# Mutations in a minibinder designed against a Halomonadaceae HEPN domain-containing protein

Target, a HEPN domain-containing protein from Halomonadaceae (possibly one domain of it): MPDRLLTIAQEQLDATPTDQARLRSAINRAYYAAFLTARAYCEQKQLPAGTGASHEKVIGSLIDRRDLARYGNQLNDMKRLRHKADYDWDRDVSHRDAKKTLKTCRELVAFFQLINPPAE

Starting design, a 65-residue minibinder: SEEEIEEIMLALHLSHIDLDSAYNILKHALSKSSDEEARKYLREAIKAVNDAMVAIDEALKRLSQ

Modelled complex:
């Protein structure tokens, strides 16, 4: 599932250099893929941010652990970029920023899947 | 079929993403509004969106079994 969301995000990014709807869509799908994967990790490890937890709860649980704080901070940075994409209508999202967001979120998905392999 | 269930789950995740974006936009609009009647309707909209997201999360949990 997260991989399909990252693929959709990449397709939106590749379809445009400057289209705000596509760039913002790419950021949102990429962030959600990373968030979903991080939340699944927290649920599996019985951290306070299990199923149904808010974005802040998941991020906080990661930041509170020294071995995960870097990834929690990265997810928080991506959350802030997603919020900008949602409602900062006065400033364009650059293709460069969307590309960096997708790269970071892809790395977060890969990390959490490595330490919490999907059940299949 | 498993393929039909996976497509339903993808659609629900995409819906959740868009509702989460709407939630963020509504909270932002509330923070910028000084009109008390508009604020009342924004709070009602926020609650409705949050309830929908909770319901979608529960549906996803059941479908993933």

The site on the target is mostly helical. It includes the basic residues R4, R29, R39 and R82, the aromatic residues Y32 and Y87, and a loop running from T51 to A53. In the starting design, binder helix 1 lies across this surface, from the target's M1 and R4 past Y32 to D86 and Y87, while D57 on binder helix 2 forms a salt bridge with the target's R39.

All structures and binding outcomes described here come from computational prediction, and none is measured. Each mutant is made from the best design so far and compared with it. Mutated positions always belong to the binder.

## D20→W

D20→W, in the middle of helix 1, is predicted to be strongly beneficial. The aspartate hydrogen-bonds to the target's H55 and forms a salt bridge with its R82. Tryptophan instead packs against target residues Y31, A53, H55, K79, R82 and H83 and hydrogen-bonds to the backbone of A53. R82 also finds new hydrogen-bond partners in the binder's S21 and I17 backbone.

The indole probably fills a pocket that aspartate leaves largely empty. Aromatic rings and the long stems of lysine and arginine make good walls for a large, flat side chain, even where the nearby charges seem to call for an acid. This mutant becomes the best design so far.

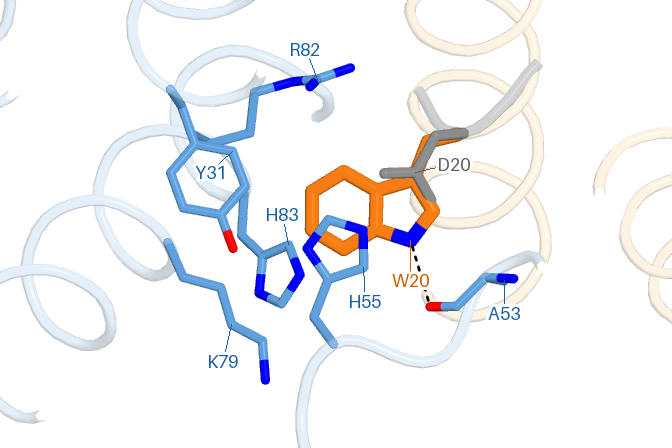
D20→W with target residues Y31, A53, H55, K79, R82 and H83, showing the old side chain in gray, the new one in orange and the target's residues in blue. These views use one predicted model apiece and draw its polar contacts as dashes; the text counts only contacts that most of the models share.

## L14→V and M53→F

With L14→V in helix 1 and M53→F in helix 2, the design is far less likely to bind, by the model. L14 only grazes the target's L5 and R29, and the binder's M53 rests on G52 and A53 of the target loop. The mutant has no reliable placement, so its contacts cannot be read. A rigid ring may fit the loop poorly, or β-branched valine may weaken the helix. Neither mutation is kept.

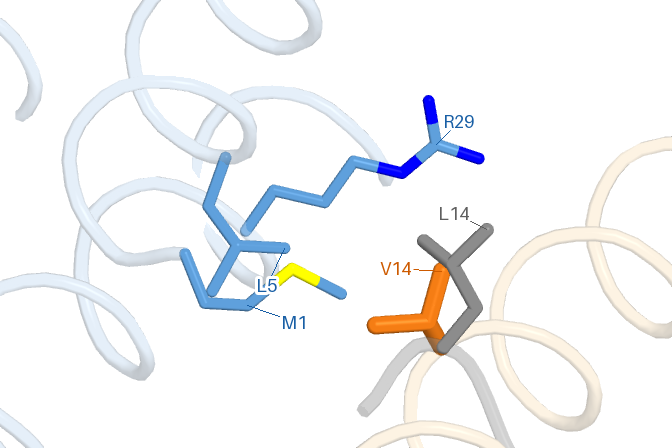
L14→V beside target residues M1, L5 and R29.

## E2→N

E2→N is predicted to be neutral. The position lies at the start of helix 1, and neither side chain makes a lasting contact with the target, which probably explains why the charge is dispensable. The design retains E2.

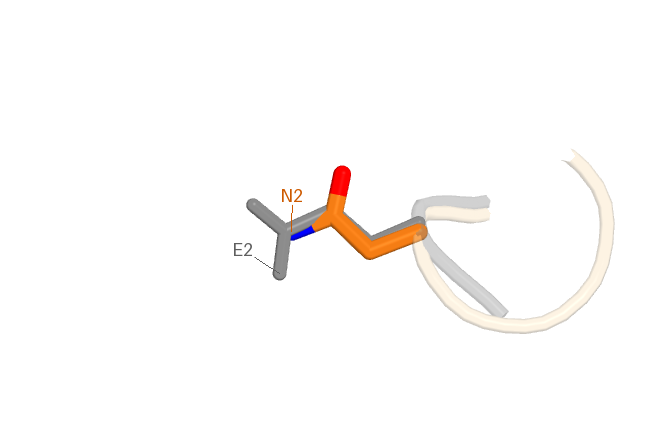
E2→N, with no target residue near enough to be drawn.

## L10→F and V54→I

The modelled interface deteriorates sharply with L10→F and V54→I. On helix 1, L10 packs against the target's M1, and phenylalanine extends this contact to R4, L5 and I8. On helix 2, V54 sits against the target's T51, whereas isoleucine only brushes T51 and G52. The target's N28 also loses its packing with the binder's I17 and its hydrogen bond with S21.

The bulkier side chains may shift the binder enough to loosen the centre of the site, so added local packing need not help the whole interface. Both are discarded.

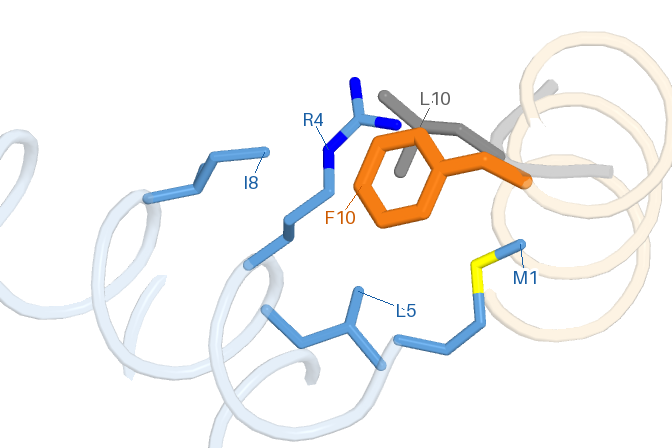
L10→F among target residues M1, R4, L5 and I8.

## E7→D and M53→D

The mutant carrying E7→D and M53→D is predicted to bind much more weakly, and the model cannot place it with confidence. E7, early in helix 1, forms a salt bridge with the target's R4, which the shorter aspartate may struggle to reach. At binder position 53, a carboxylate replaces the nonpolar chain lying on the target's G52 and A53, where it could be costly to bury. Either could be responsible, and neither is carried forward.

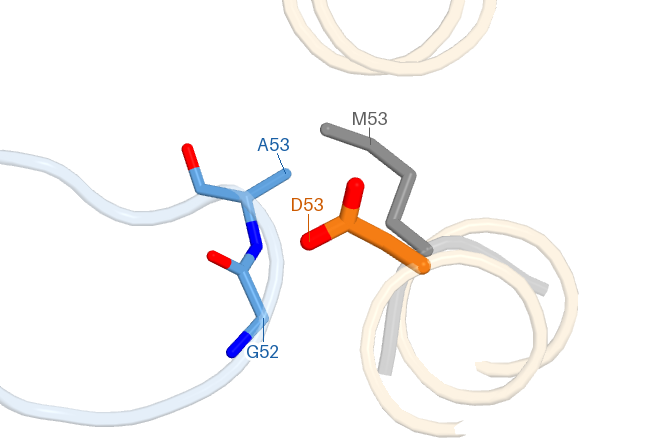
M53→D next to target residues G52 and A53.

## M9→L and D18→L

Together, M9→L and D18→L in helix 1 are predicted to be strongly deleterious. M9 has only a glancing contact with the target's M1, while D18 forms a salt bridge with its R29. No dependable complex emerges for the mutant. Placing leucine beside a charged arginine is a plausible cause, although M9→L may contribute. The best design so far is unchanged.

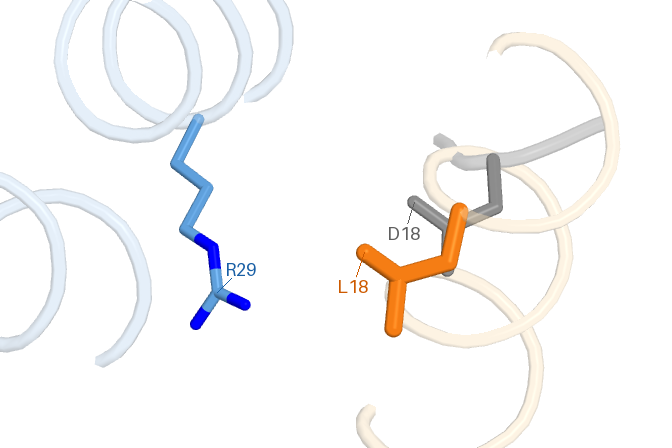
D18→L beside the target's R29.

## L10→M and S21→A

L10→M with S21→A leaves the design much less likely to bind, by the model, and its position on the target becomes uncertain. Both lie on helix 1, where L10 packs against the target's M1 and S21 hydrogen-bonds to its N28, R82 and D86. Methionine remains hydrophobic, but alanine lacks the hydroxyl that suits this polar cluster. That makes S21→A the likelier cause, though it is not tested alone. Both mutations are dropped.

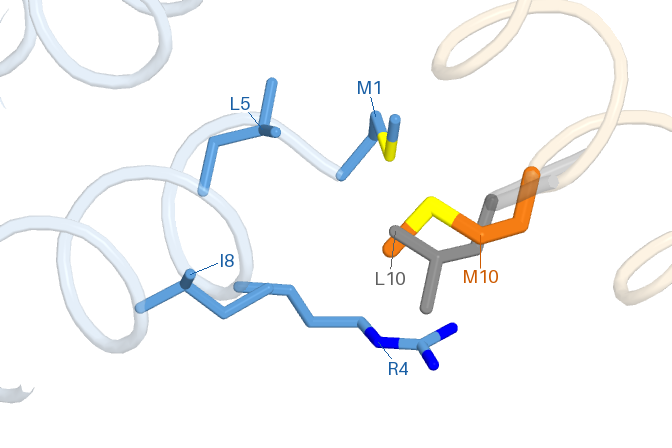
L10→M with target residues M1, R4, L5 and I8.

## N50→D and A55→K

The modelled interface improves with N50→D and A55→K, both on helix 2. N50 hydrogen-bonds to the backbone of the target's A53, and aspartate keeps this bond while also packing against that residue. Binder position 55 makes no sustained target contact as either alanine or lysine. Elsewhere, the salt bridge from the binder's D18 to the target's R29 disappears, so this design does not appear to depend on it.

A carboxylate is a good acceptor for a backbone NH and may seat the loop better, while lysine could act through the binder's overall charge. Their contributions cannot be separated, and both join the best design so far.

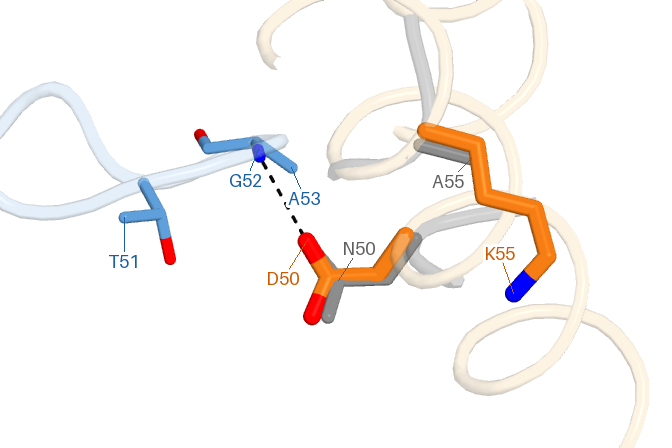
N50→D and A55→K with target residues T51, G52 and A53.

## E7→Q and Y23→N

E7→Q and Y23→N, both on helix 1, are predicted to weaken binding greatly. Uncharged glutamine gives up the salt bridge to the target's R4 and scarcely reaches it. Y23 packs against the target's A53, but asparagine makes no persistent contact. The binder's W20 and D50 both lose their hydrogen bonds to the A53 backbone, and W20 stops packing on that residue.

The binder's L14 gains packing against the target's R29, but the hold on both R4 and the loop appears to slacken. E7 and Y23 stay.

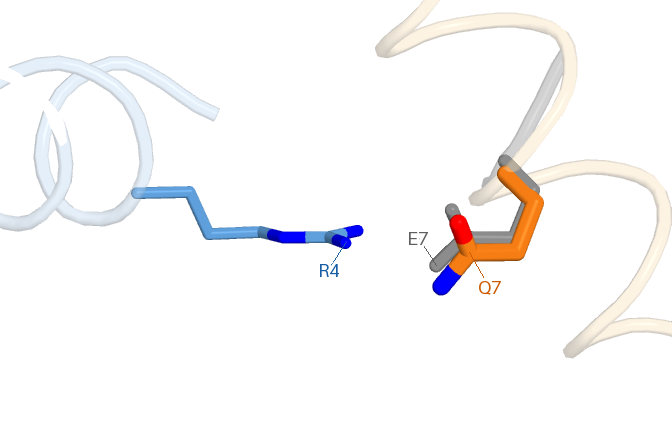
E7→Q near the target's R4.

## L10→V and I17→V

Combining L10→V and I17→V makes the modelled interface deteriorate markedly. L10 now packs against the target's M1, R4 and I8, and valine no longer reaches I8. I17, in the middle of helix 1, packs against the target's N28, R29 and Y32, and its backbone hydrogen-bonds to R82. V17 retains only the packing with N28 and Y32. The binder's L14 picks up contact with R29, while D50 loses its packing against the target's A53.

Both valines remove nonpolar surface without offering a polar interaction in return, which may account for the loss. Neither is adopted.

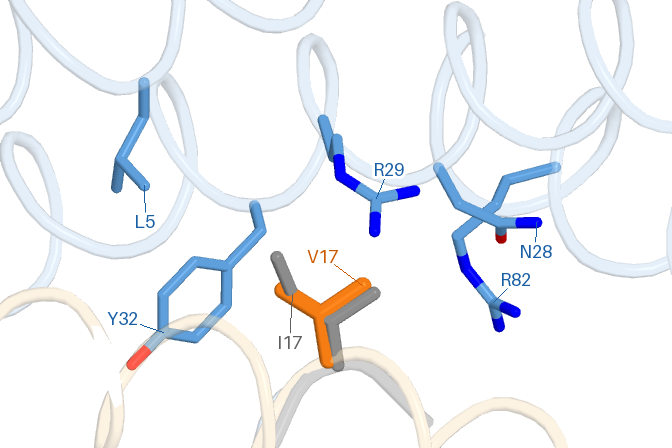
I17→V among target residues L5, N28, R29, Y32 and R82.

## E6→A and K61→R

The pair E6→A and K61→R is predicted to make little difference. Position 6 on helix 1 only skims the target's M1 and R4, before and after. Near the end of helix 2, arginine preserves the salt bridge that K61 makes with the target's E43. The unchanged contacts fit the outcome, and the best design so far keeps E6 and K61.

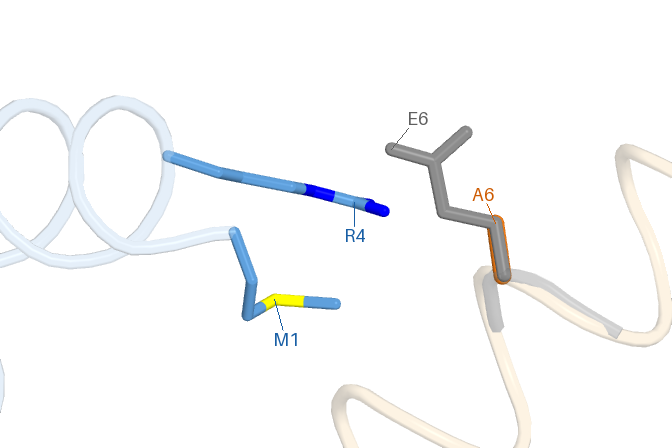
E6→A beside target residues M1 and R4.

## L10→F and D57→E

With L10→F and D57→E, the design is predicted to bind far more weakly and has no well-defined binding mode. Phenylalanine again replaces the leucine that packs against the target's M1, R4 and I8. D57 forms a salt bridge with the target's R39 and hydrogen-bonds to its G52 backbone. Glutamate keeps the charge, but its extra length may prevent it from serving both partners. L10→F occurs in another deleterious mutant, so D57→E cannot be singled out. Both are set aside.

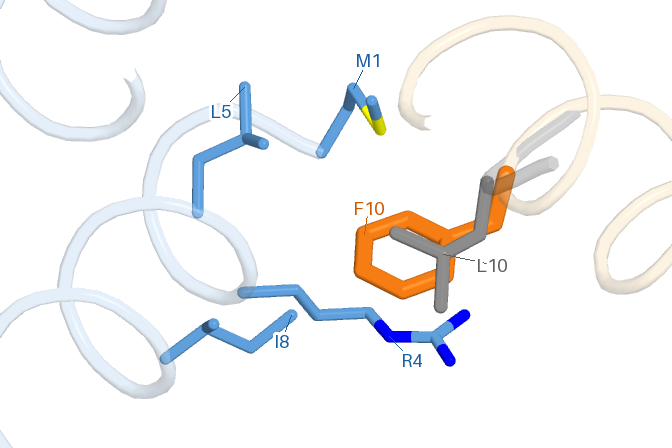
L10→F against target residues M1, R4, L5 and I8.

## H28→Q

H28→Q, late in helix 1, is predicted to be strongly deleterious. Histidine packs against the target's Y87, and so does glutamine, so the local contacts do not explain the result. The differences lie elsewhere: the binder's W20 and D50 lose their hydrogen bonds to the target's A53 backbone, D50 loses its packing there, and L14 gains contact with the target's R29. The imidazole ring may set the angle of the helix more precisely than a flexible amide. H28 is retained.

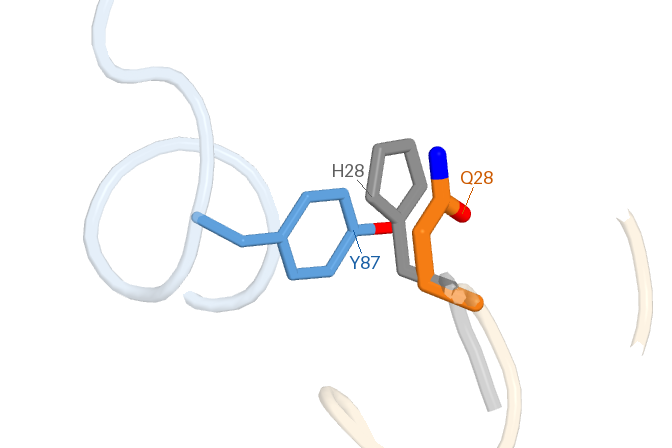
H28→Q next to the target's Y87.

## I17→S and K61→A

The mutant with I17→S and K61→A is predicted to bind more tightly. Serine gives up isoleucine's packing against the target's N28 and R29 and instead hydrogen-bonds to N28 and R82. It keeps the packing with Y32 and the backbone hydrogen bond to R82. Nearby, the binder's L14 now packs against R29 and makes a backbone hydrogen bond to it, and D18 gains a hydrogen bond to N28. Alanine at binder position 61 loses the salt bridge to the target's E43.

A small hydroxyl side chain plausibly suits these polar neighbours better than isoleucine or valine, although serine is not tested alone. Both mutations pass into the best design so far.

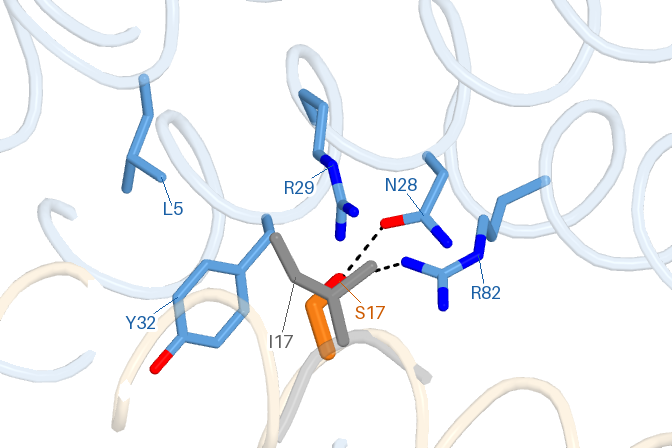
I17→S surrounded by target residues L5, N28, R29, Y32 and R82.

## D18→L and D57→N

By the model, D18→L with D57→N is much less likely to bind, and no trustworthy arrangement of the complex results. In the best design so far, D18 hydrogen-bonds to the target's N28 and once more forms a salt bridge with R29. Leucine can do neither. Asparagine might preserve D57's hydrogen bond to the target's G52 backbone, but lacks the charge to pair with R39. Removing acids from both helices probably suits this arginine-rich surface poorly, and both aspartates remain.

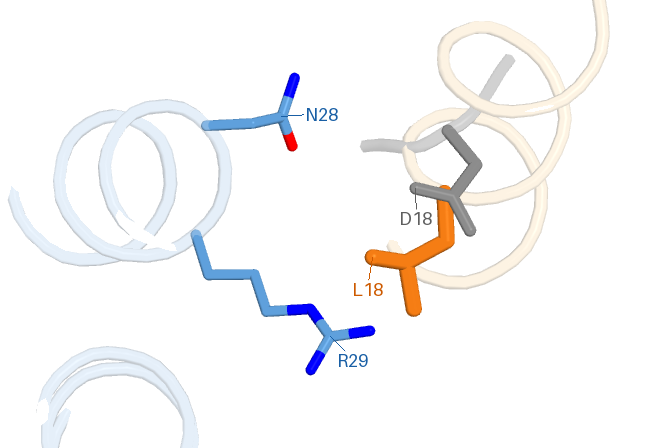
D18→L with target residues N28 and R29.

## E7→H

E7→H is predicted to be deleterious. The salt bridge with the target's R4 is lost, histidine finds no stable partner, and the binder's L10 stops packing against the target's I8. This single mutation suggests that glutamate's charge and reach hold the start of helix 1 in place, consistent with the mutants containing aspartate or glutamine here. E7 is kept.

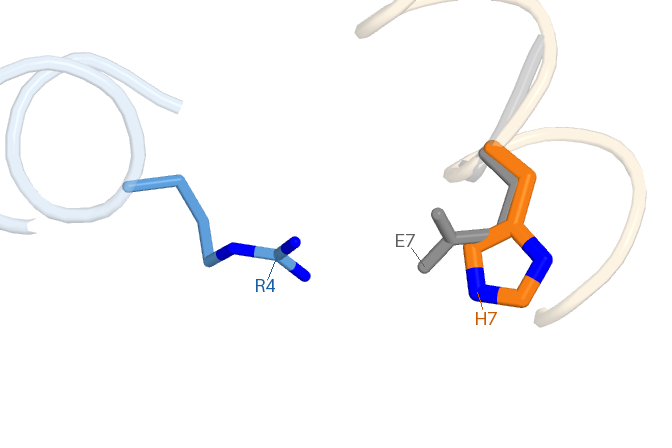
E7→H near the target's R4.

## The final design and the target's preferences

The best design overall carries I17→S, D20→W, N50→D, A55→K and K61→A. It has a confidently modelled interface and is predicted to bind much more tightly than the starting design.

Final sequence: SEEEIEEIMLALHLSHSDLWSAYNILKHALSKSSDEEARKYLREAIKAVDDAMVKIDEALARLSQ

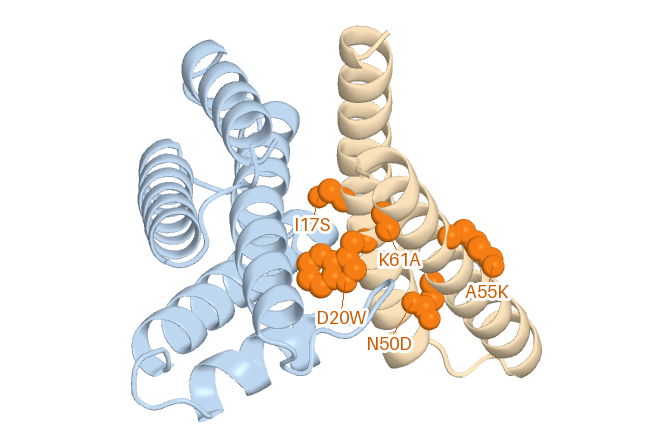
The whole final complex, with the target in pale blue, the binder in pale orange and the side chains that differ from the start as orange spheres.

The predictions favor a large aromatic side chain at binder position 20, where tryptophan fills the space among the target's Y31, H55, K79, R82 and H83. Single mutations also support glutamate at position 7, facing the target's R4, and histidine at position 28, against its Y87. The binder's H13 and H16 pack against the target's Y32 in both the starting and final designs, but are untested.

The other preferences rest on paired mutations and are less certain. On helix 1, the predictions favor leucine at position 10 and small polar side chains, S17, D18 and S21, facing the target's N28, R29, R82 and D86. Around the target's T51–A53 loop, they favor the binder's Y23, D50, M53 and V54, with D57 reaching both the loop and the target's R39. Binder positions 2, 6, 55 and 61 appear more tolerant.

The predictions argue against removing or resizing the acids that face R4 and R39, placing leucine at position 18, dropping the hydroxyl at 21, changing the size of the side chain at 10, or loosening the contacts with the target loop.